The target is a helix-turn-helix protein, or one domain of one, from the bacterium Bradyrhizobium; this fold is best known from DNA-binding proteins. The binder is an antibody Fv, a heavy and a light variable domain. The mutants below were made one after another, each compared with the parent sequence, meaning the best design up to that point. Both the structures and the outcomes were computed from predicted complexes judged at the interface; nothing was measured.

Target sequence: MKAKSKSRIDGYVGARIRQSRVALNLNQEQLAKALGISFQQIQNYEKGANGVSAVRLFDICKILNVSLASMFPQDRSESSPRALTHFPADNRTNAA

Starting design, the first parent sequence: VH: EVQLVESGGGVVQPGGSLRLSCAASGFTFSNSDMHWVRQAPGKGLEWVSVIRNDGGNKYYADSVKGRFSISRDDSKNSLYLQMNSLRTEDTALYYCAKAALFYEGGEIRSGIQMDVWGQGTTVTVSS VL: QSVLTQPPSASGTPGQRVTISCSGSSSNIIFPLLNWYQQLPGTAPKLLIYSNDDRPSGVPDRFSGSKSGTSASLAISGLQSEDEADYYCAARENGQRRVFGGGTKLTVL

Predicted structure:
Amino acid sequence: MKAKSKSRIDGYVGARIRQSRVALNLNQEQLAKALGISFQQIQNYEKGANGVSAVRLFDICKILNVSLASMFPQDRSESSPRALTHFPADNRTNAA
Amino acid sequence: EVQLVESGGGVVQPGGSLRLSCAASGFTFSNSDMHWVRQAPGKGLEWVSVIRNDGGNKYYADSVKGRFSISRDDSKNSLYLQMNSLRTEDTALYYCAKAALFYEGGEIRSGIQMDVWGQGTTVTVSS
Amino acid sequence: QSVLTQPPSASGTPGQRVTISCSGSSSNIIFPLLNWYQQLPGTAPKLLIYSNDDRPSGVPDRFSGSKSGTSASLAISGLQSEDEADYYCAARENGQRRVFGGGTKLTVL
């Protein structure tokens, strides 16, 4: 494995931010506007090019309505994480 | 040009059913989340339902949940709303609306805002 | 419970500036991005403002939006008689649901 663990964590967090943002129909400019930061900063976070400070990640999770814990890989345990990255669909179809 | 044309409205008695259709043209239908929004006579707008383009996940307002069913047929550029167990308070003009599209990372994605609306189809539920 | 609150009416004279407010609670304000729709009498709604302050192509710049905290405003400067319409703020609630304000009827005197 050539990737450093810190670099892989930044990549994982960035991918989770992107996944959560896309699930809410937000583009990068809209998330940047909601945070009061530049579009480029959002882009760099999502690529894992910049680490995200704890304060900034807290704000991102609040806007995206996801738990802070869901942004990180979890060790396997009895209590598997229940990610809150999206709302359940109302899949009641009565197609005639 | 982008067009949405609703049809299938009519007059039914309480407890009855209707199926609304919305024919879409002028955009790539399969890229857009699609919405139904209704407006009771003399009242404001009420969001009814959305069907997403990402595998067809569906969401409903609490007032219609369990009674209405949204669906889409991307091969026919068509959106549908099956309305069952209709009540007098379901009387409204029903609009079809498309989500705005944006380009990101080589993909076209659906946004939050509803940028194009049809002219609506009238549903009247009365004894 | 999420509710977007708008005044039921607003008025102004031609040439004036009018604002229409939209407010919600801090727990539901709405994934910080608000949209505004204009509904002219007898017509379908039209997207007027999105993402708090962005205008779609074809919307005159005398329409502007702003948002601060749990409060948002639509401003119309240089008021014209054709601006007489119903105006709705809208947001995405937690999840994929949409919510509209109750609407504001704007009268041009």

Residues are numbered sequentially along each chain shown, not by an antibody numbering scheme.

The site mixed charge, polarity and grease. Target R18 and R21 formed a basic patch beside V22, the loop N25, L26 and N27 offered amides around one leucine, and K33 stood near Q30, A34 and I63. In the starting model, heavy E104 formed salt bridges with R18 and R21, heavy D33 hydrogen-bonded to N25, and the side chain of heavy R52 hydrogen-bonded to the backbone of A23. Heavy F102 lay against N27. On the light chain, D53 and D54 formed salt bridges with K33, while F31, P32 and L33 covered I63, A34, Q30 and the carbon chain of K33.

## Mutant 1: heavy N57K/K58M/F102G/R109G

This mutant was far inferior by the score, and the parent sequence was kept. Before the replacements, N57 and K58 made no consistent contact with the target, whereas F102 lay against N27 and R109 covered V22, with its positive charge uncomfortably close to target R18. The mutant's placement on the target was too uncertain for new contacts to be read. Glycine has no side chain, so losing two contacting side chains may have contributed, but the four replacements were not separated.

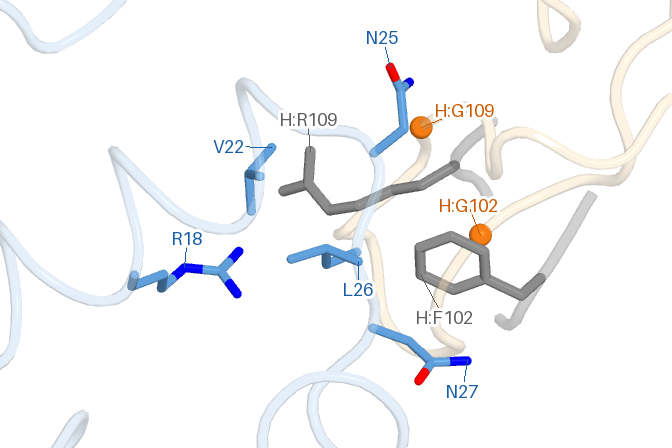
Heavy F102G and R109G laid onto the earlier design's pose, near target R18, V22, N25, L26 and N27, with the old side chains in gray, the new residues in orange and the target in blue. These views use one predicted model apiece and draw its polar contacts as dashes; the discussion ignores those that don't recur across predictions.

## Mutant 2: light D53T

Predicted binding was essentially unchanged, so the parent sequence stayed. D53 had formed a salt bridge with target K33; T53 hydrogen-bonded to the same lysine instead. A neutral polar side chain probably sufficed here because it still gave the lysine a partner, and neighboring light D54 also carried a negative charge.

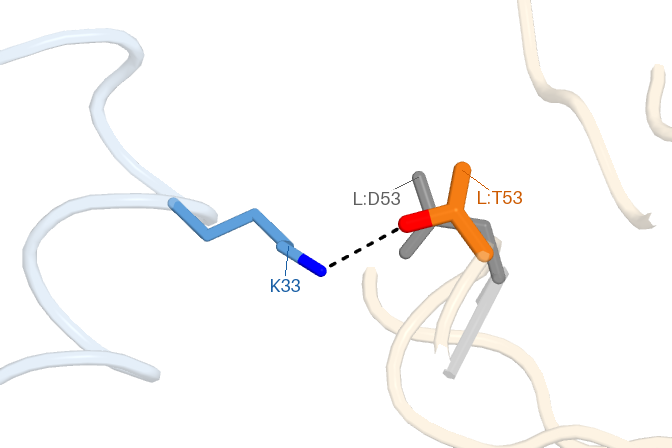
Light D53T beside target K33.

## Mutant 3: heavy F102W/Y103R

The pair was predicted to strengthen binding, and it became the new parent sequence. F102 had touched only N27 of the target, while W102 lay against N25, L26 and N27. Position 103 made no consistent target contact either before or after. The larger aromatic surface of tryptophan is therefore the likelier source of the gain, although the binder also shifted on the target and the two replacements were never tested apart.

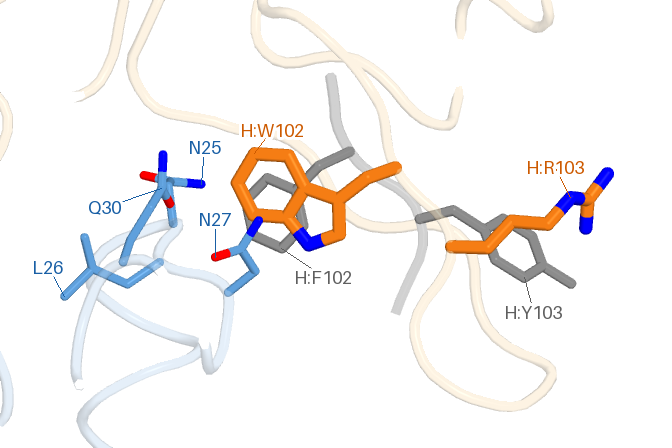
Heavy F102W and Y103R near target N25, L26, N27 and Q30.

## Mutant 4: heavy I112M, light P32L/D53F/R92V

These four replacements were predicted to destabilize the complex strongly, and the parent sequence was retained. Heavy M112 kept L26 but lost N25. Light L32 merely grazed I63, where P32 had covered both A34 and I63. Light F53 gave up the salt bridge with K33, and light V92 lost the hydrogen bonds that R92 had made to N25 and to the backbone of L24. Valine and phenylalanine cannot replace polar side-chain interactions, which may explain part of the loss; no single replacement can be blamed.

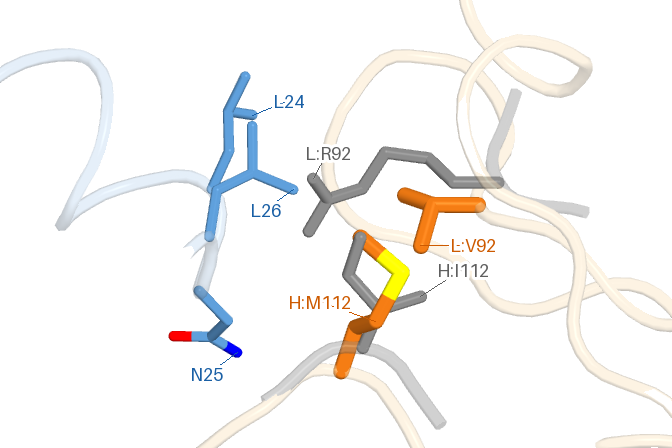
Heavy I112M and light R92V near target L24, N25 and L26.

## Mutant 5: heavy W102T, light N28L

By the score this mutant was inferior, leaving the parent sequence in place. W102 had spread over N25, L26 and N27; T102 only brushed N27. Light N28 had touched A96 near the target's end, and L28 touched nothing consistently. The small threonine probably left much of the loop uncovered, though the light-chain replacement and a shift of the binder may have added to the effect.

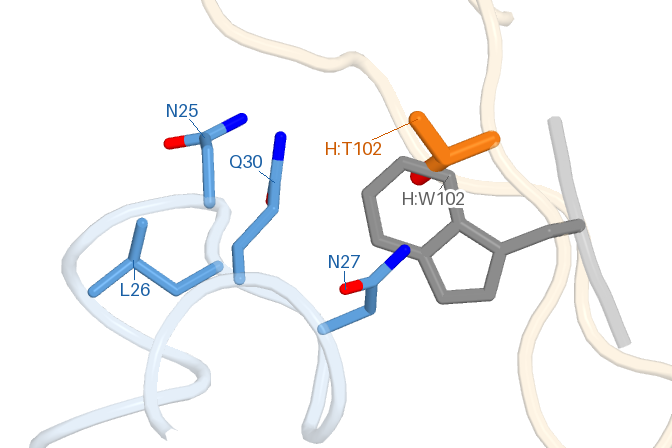
Heavy W102T near target N25, L26, N27 and Q30.

## Mutant 6: heavy R109Q, light F31Y

The complex was predicted to be destabilized, and the parent sequence was not changed. Heavy Q109 removed the like charge near target R18 but made only marginal contact with V22, which R109 had covered. Light F31 had lain against L26, A34 and I63, while Y31 kept none of these. Tyrosine's added hydroxyl may suit that greasy pocket poorly, but the two positions changed together.

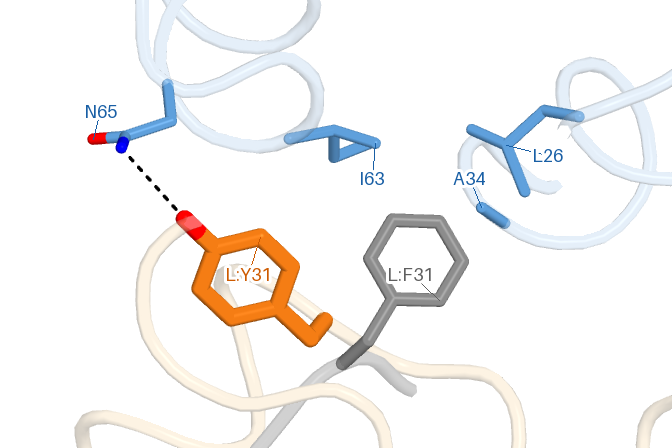
Light F31Y near target L26, A34, I63 and N65.

## Mutant 7: heavy W102E, light D54G

Binding was predicted to be much weaker, so the parent sequence was kept. Heavy E102 formed a hydrogen bond with N27 but gave up the broad contact of W102 with N25 and L26. Light G54 lost the salt bridge of D54 with K33. The shifted binder gained contacts with A89 and D90 elsewhere, which evidently did not compensate. Losing aromatic surface and a charge partner for K33 fits the outcome, without showing which mattered more.

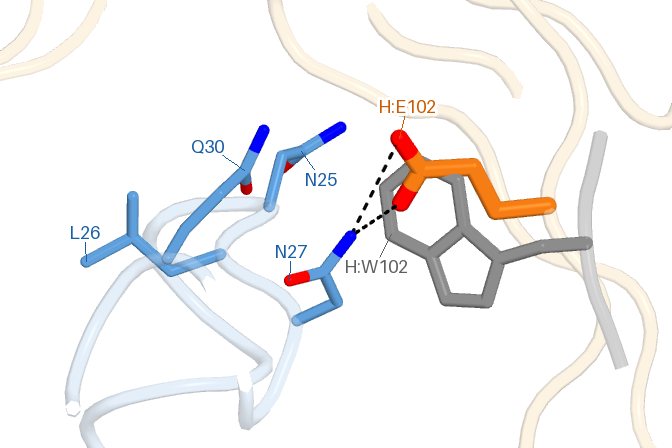
Heavy W102E near target N25, L26, N27 and Q30.

## Mutant 8: heavy R109Y, light P32A

The score stayed about level, and the parent sequence was retained. Heavy Y109 still covered V22 and no longer placed a positive charge near R18. Light A32 lost the contacts of P32 with A34 and I63, as expected of a smaller side chain. A benefit at one position may have offset a cost at the other, but this pair alone could not show it.

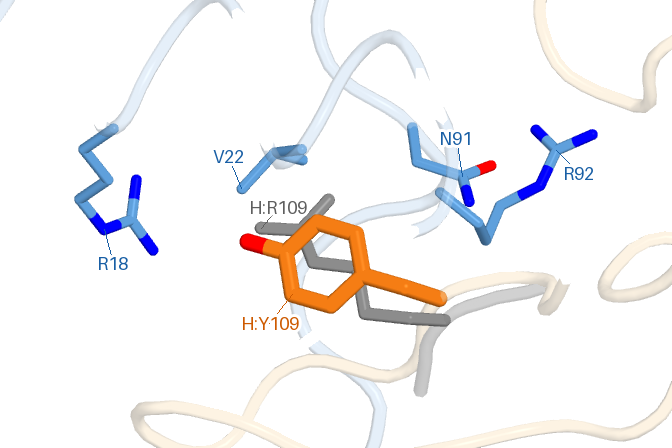
Heavy R109Y, with the old binder laid onto the new pose, near target R18, V22, N91 and R92.

## Mutant 9: light L33S

This single replacement was predicted to weaken binding greatly, and the parent sequence stayed as it was. L33 had lain against Q30, K33 and A34; S33 kept only a hydrogen bond to Q30. The binder shifted, and both heavy R52's hydrogen bond to the A23 backbone and light F31's contacts with L26 and I63 disappeared. The small polar serine probably could not supply leucine's hydrophobic surface.

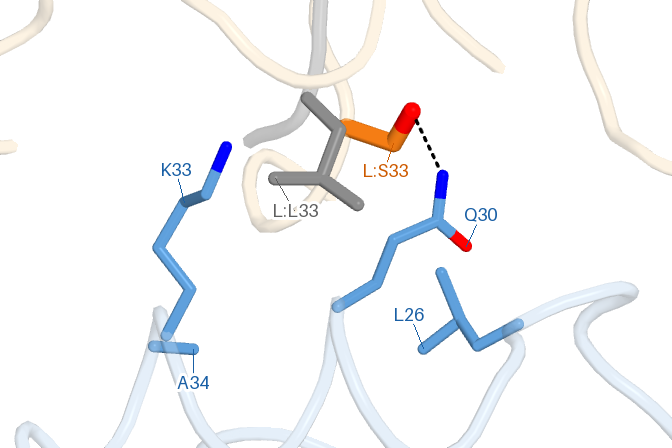
Light L33S near target L26, Q30, K33 and A34.

## Mutant 10: heavy R109Y

Alone, this replacement was superior by the score, and it was carried forward into the new parent sequence. R109 had covered V22 while crowding R18 with a like charge. Y109 kept the contact with V22 and added a hydrogen bond to R18. Replacing repulsion with a neutral, polar aromatic ring is a plausible reason for the gain.

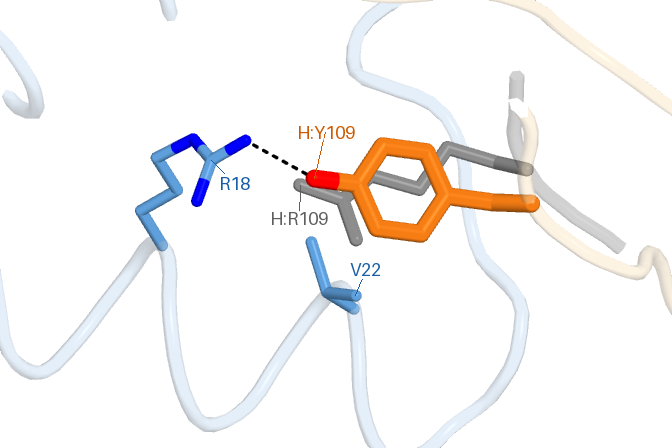
Heavy R109Y near target R18 and V22.

## Mutant 11: light E93Y

No meaningful change was predicted, and the parent sequence was kept. Neither E93 nor Y93 made a consistent contact with the target, which fits the neutral result.

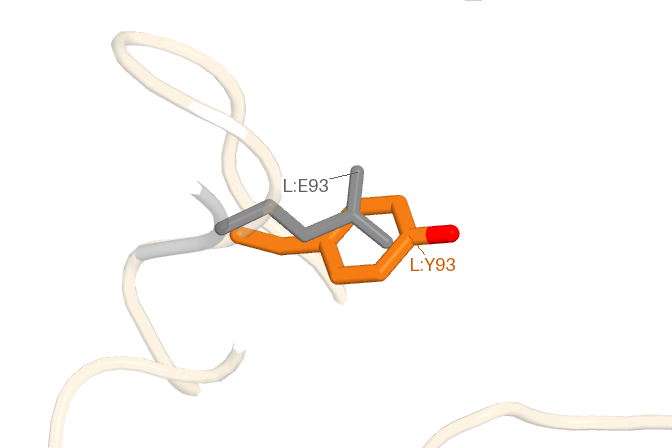
Light E93Y, with no target residue close enough to be drawn.

## Mutant 12: heavy D33E/G111S, light R92K/R98H

The combination was inferior by the score, so the parent sequence remained. Heavy E33 kept the hydrogen bond to N25, heavy S111 gained one to Q30, and light K92 preserved the contacts of R92 with L24 and N25. Light position 98 touched nothing consistently before or after. The binder shifted and heavy W102 lost its contact with N25, but the contacts do not clearly explain the result.

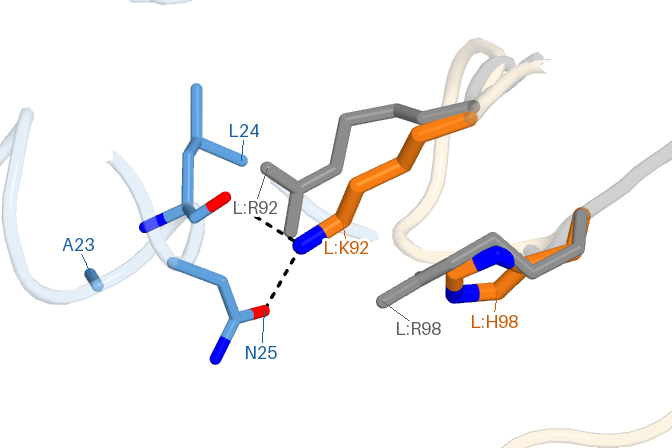
Light R92K and R98H, with the old binder laid onto the new pose, near target A23, L24 and N25.

## Mutant 13: heavy E104D, light F31V/L33I/N52S

Weaker binding was predicted, and the parent sequence was not replaced. Heavy D104 retained salt bridges with R18 and R21. On the light chain, V31 lost the contacts of F31 with L26, A34 and I63; I33 touched L26 instead of Q30, K33 and A34; and S52 lost a marginal contact with K33. Reduced hydrophobic cover from the light chain is a likely contributor, though the effects were not isolated.

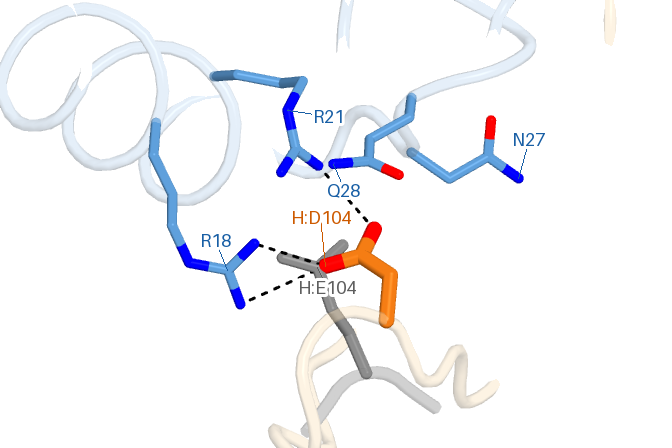
Heavy E104D near target R18, R21, N27 and Q28.

## Mutant 14: heavy A99E, light F31I/R92K/Q96F

Together these were predicted to stabilize the complex, and all four entered the new parent sequence. Heavy position 99 made no consistent target contact before or after. Light I31 kept L26 but gave up A34 and I63, and K92 made only slight contact with L24, losing the hydrogen bonds of R92. Light F96, however, lay firmly against L24 and N25, where Q96 had only skimmed the loop. That added aromatic surface may have outweighed the losses, but no replacement was tested alone.

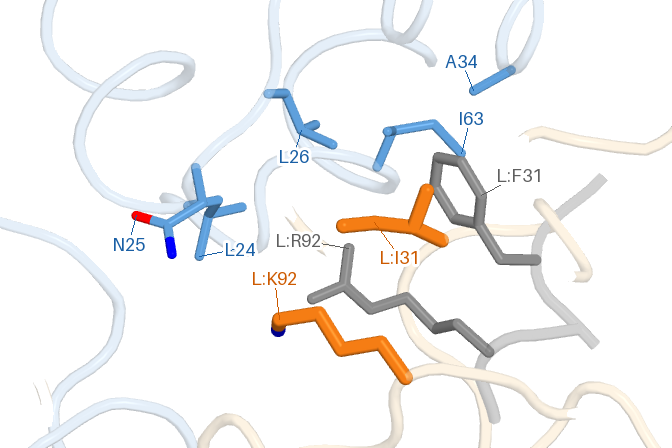
Light F31I and R92K near target L24, N25, L26, A34 and I63.

## Mutant 15: heavy D33S, light D53E

The mutant was far inferior by the score, and the parent sequence was kept. Heavy S33 lost the hydrogen bond of D33 to N25 and made only faint contact. Light E53 preserved the salt bridge with K33 and also lay against it. The loss at heavy 33 is therefore the more visible candidate, but the longer acid at light 53 cannot be cleared.

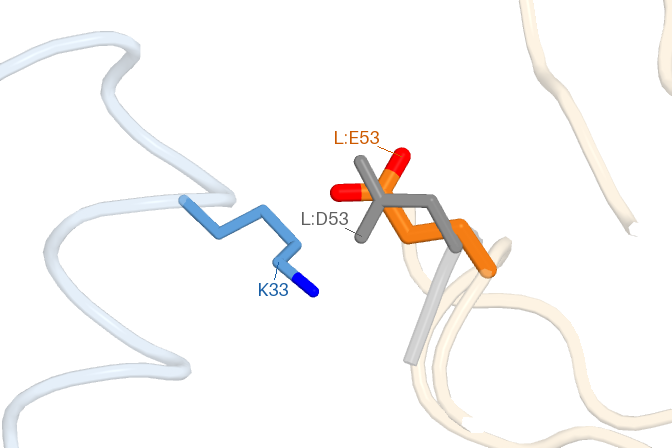
Light D53E beside target K33.

## Mutant 16: heavy Y59T, light D54T

The predicted strength of binding held about level, so the parent sequence stood. Heavy Y59 had lain against T93, while T59 made only slight contact with T93 and A95. Light T54 replaced the salt bridge of D54 with a hydrogen bond to K33. Keeping a polar partner for the lysine may have helped limit any loss.

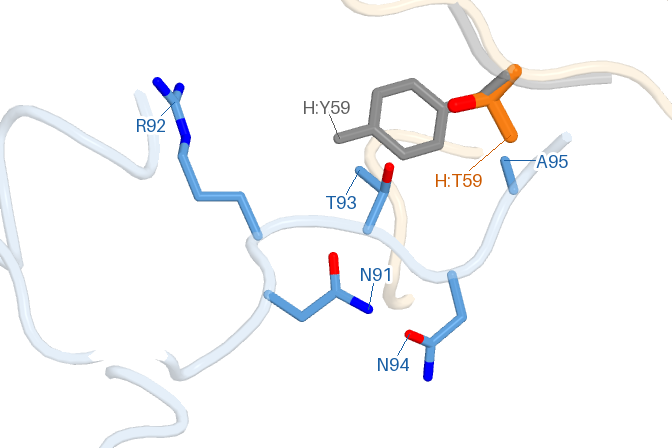
Heavy Y59T near target N91, R92, T93, N94 and A95.

## The best design

The best design was the parent sequence set by mutant 14, predicted to bind far better than the starting design. It carried heavy A99E/F102W/Y103R/R109Y and light F31I/R92K/Q96F.

Final design: VH: EVQLVESGGGVVQPGGSLRLSCAASGFTFSNSDMHWVRQAPGKGLEWVSVIRNDGGNKYYADSVKGRFSISRDDSKNSLYLQMNSLRTEDTALYYCAKEALWREGGEIYSGIQMDVWGQGTTVTVSS VL: QSVLTQPPSASGTPGQRVTISCSGSSSNIIIPLLNWYQQLPGTAPKLLIYSNDDRPSGVPDRFSGSKSGTSASLAISGLQSEDEADYYCAAKENGFRRVFGGGTKLTVL

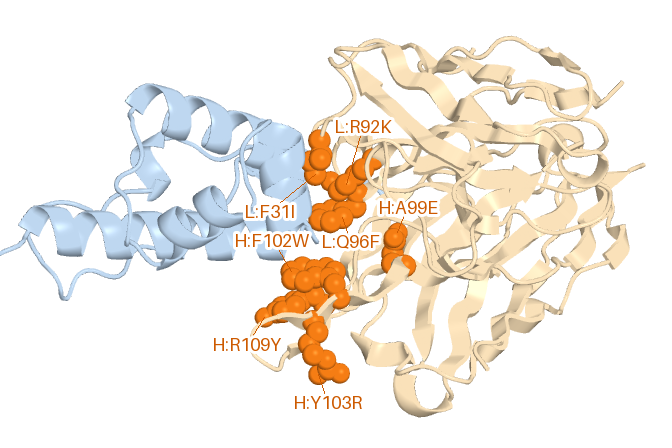
The whole final complex, with the target in pale blue, the binder in pale orange and the side chains that differ from the start as orange spheres.

## What this target wants from a binder

The predictions favor a broad aromatic side chain at heavy 102, over target N25, L26 and N27. Tryptophan was in the superior pair, while glycine, threonine and glutamate all appeared in inferior combinations. At heavy 109, tyrosine has the clearest support, since it was superior alone: it covers V22 and hydrogen-bonds to R18 without adding positive charge.

Light 33 needs a hydrophobic side chain, and leucine is the safest choice; serine alone was far inferior, and isoleucine appeared in an inferior group. Phenylalanine at light 96 is promising against L24 and N25, but was tested only with other replacements. Light 31 tolerated isoleucine in that same group, whereas tyrosine and valine lost contact in inferior ones.

K33 favors acidic or polar partners at light 53 and 54. Threonine was neutral alone at 53 and in a pair at 54, so a salt bridge at each position does not look essential. Heavy E104 is worth keeping opposite R18 and R21, as is heavy D33 opposite N25, though changes at both were tested only in combinations.

The predictions advise against stripping surface from the loop contacts, placing positive charge beside R18, or leaving K33 without a polar partner. A retained contact is no guarantee either: some inferior mutants kept most of theirs.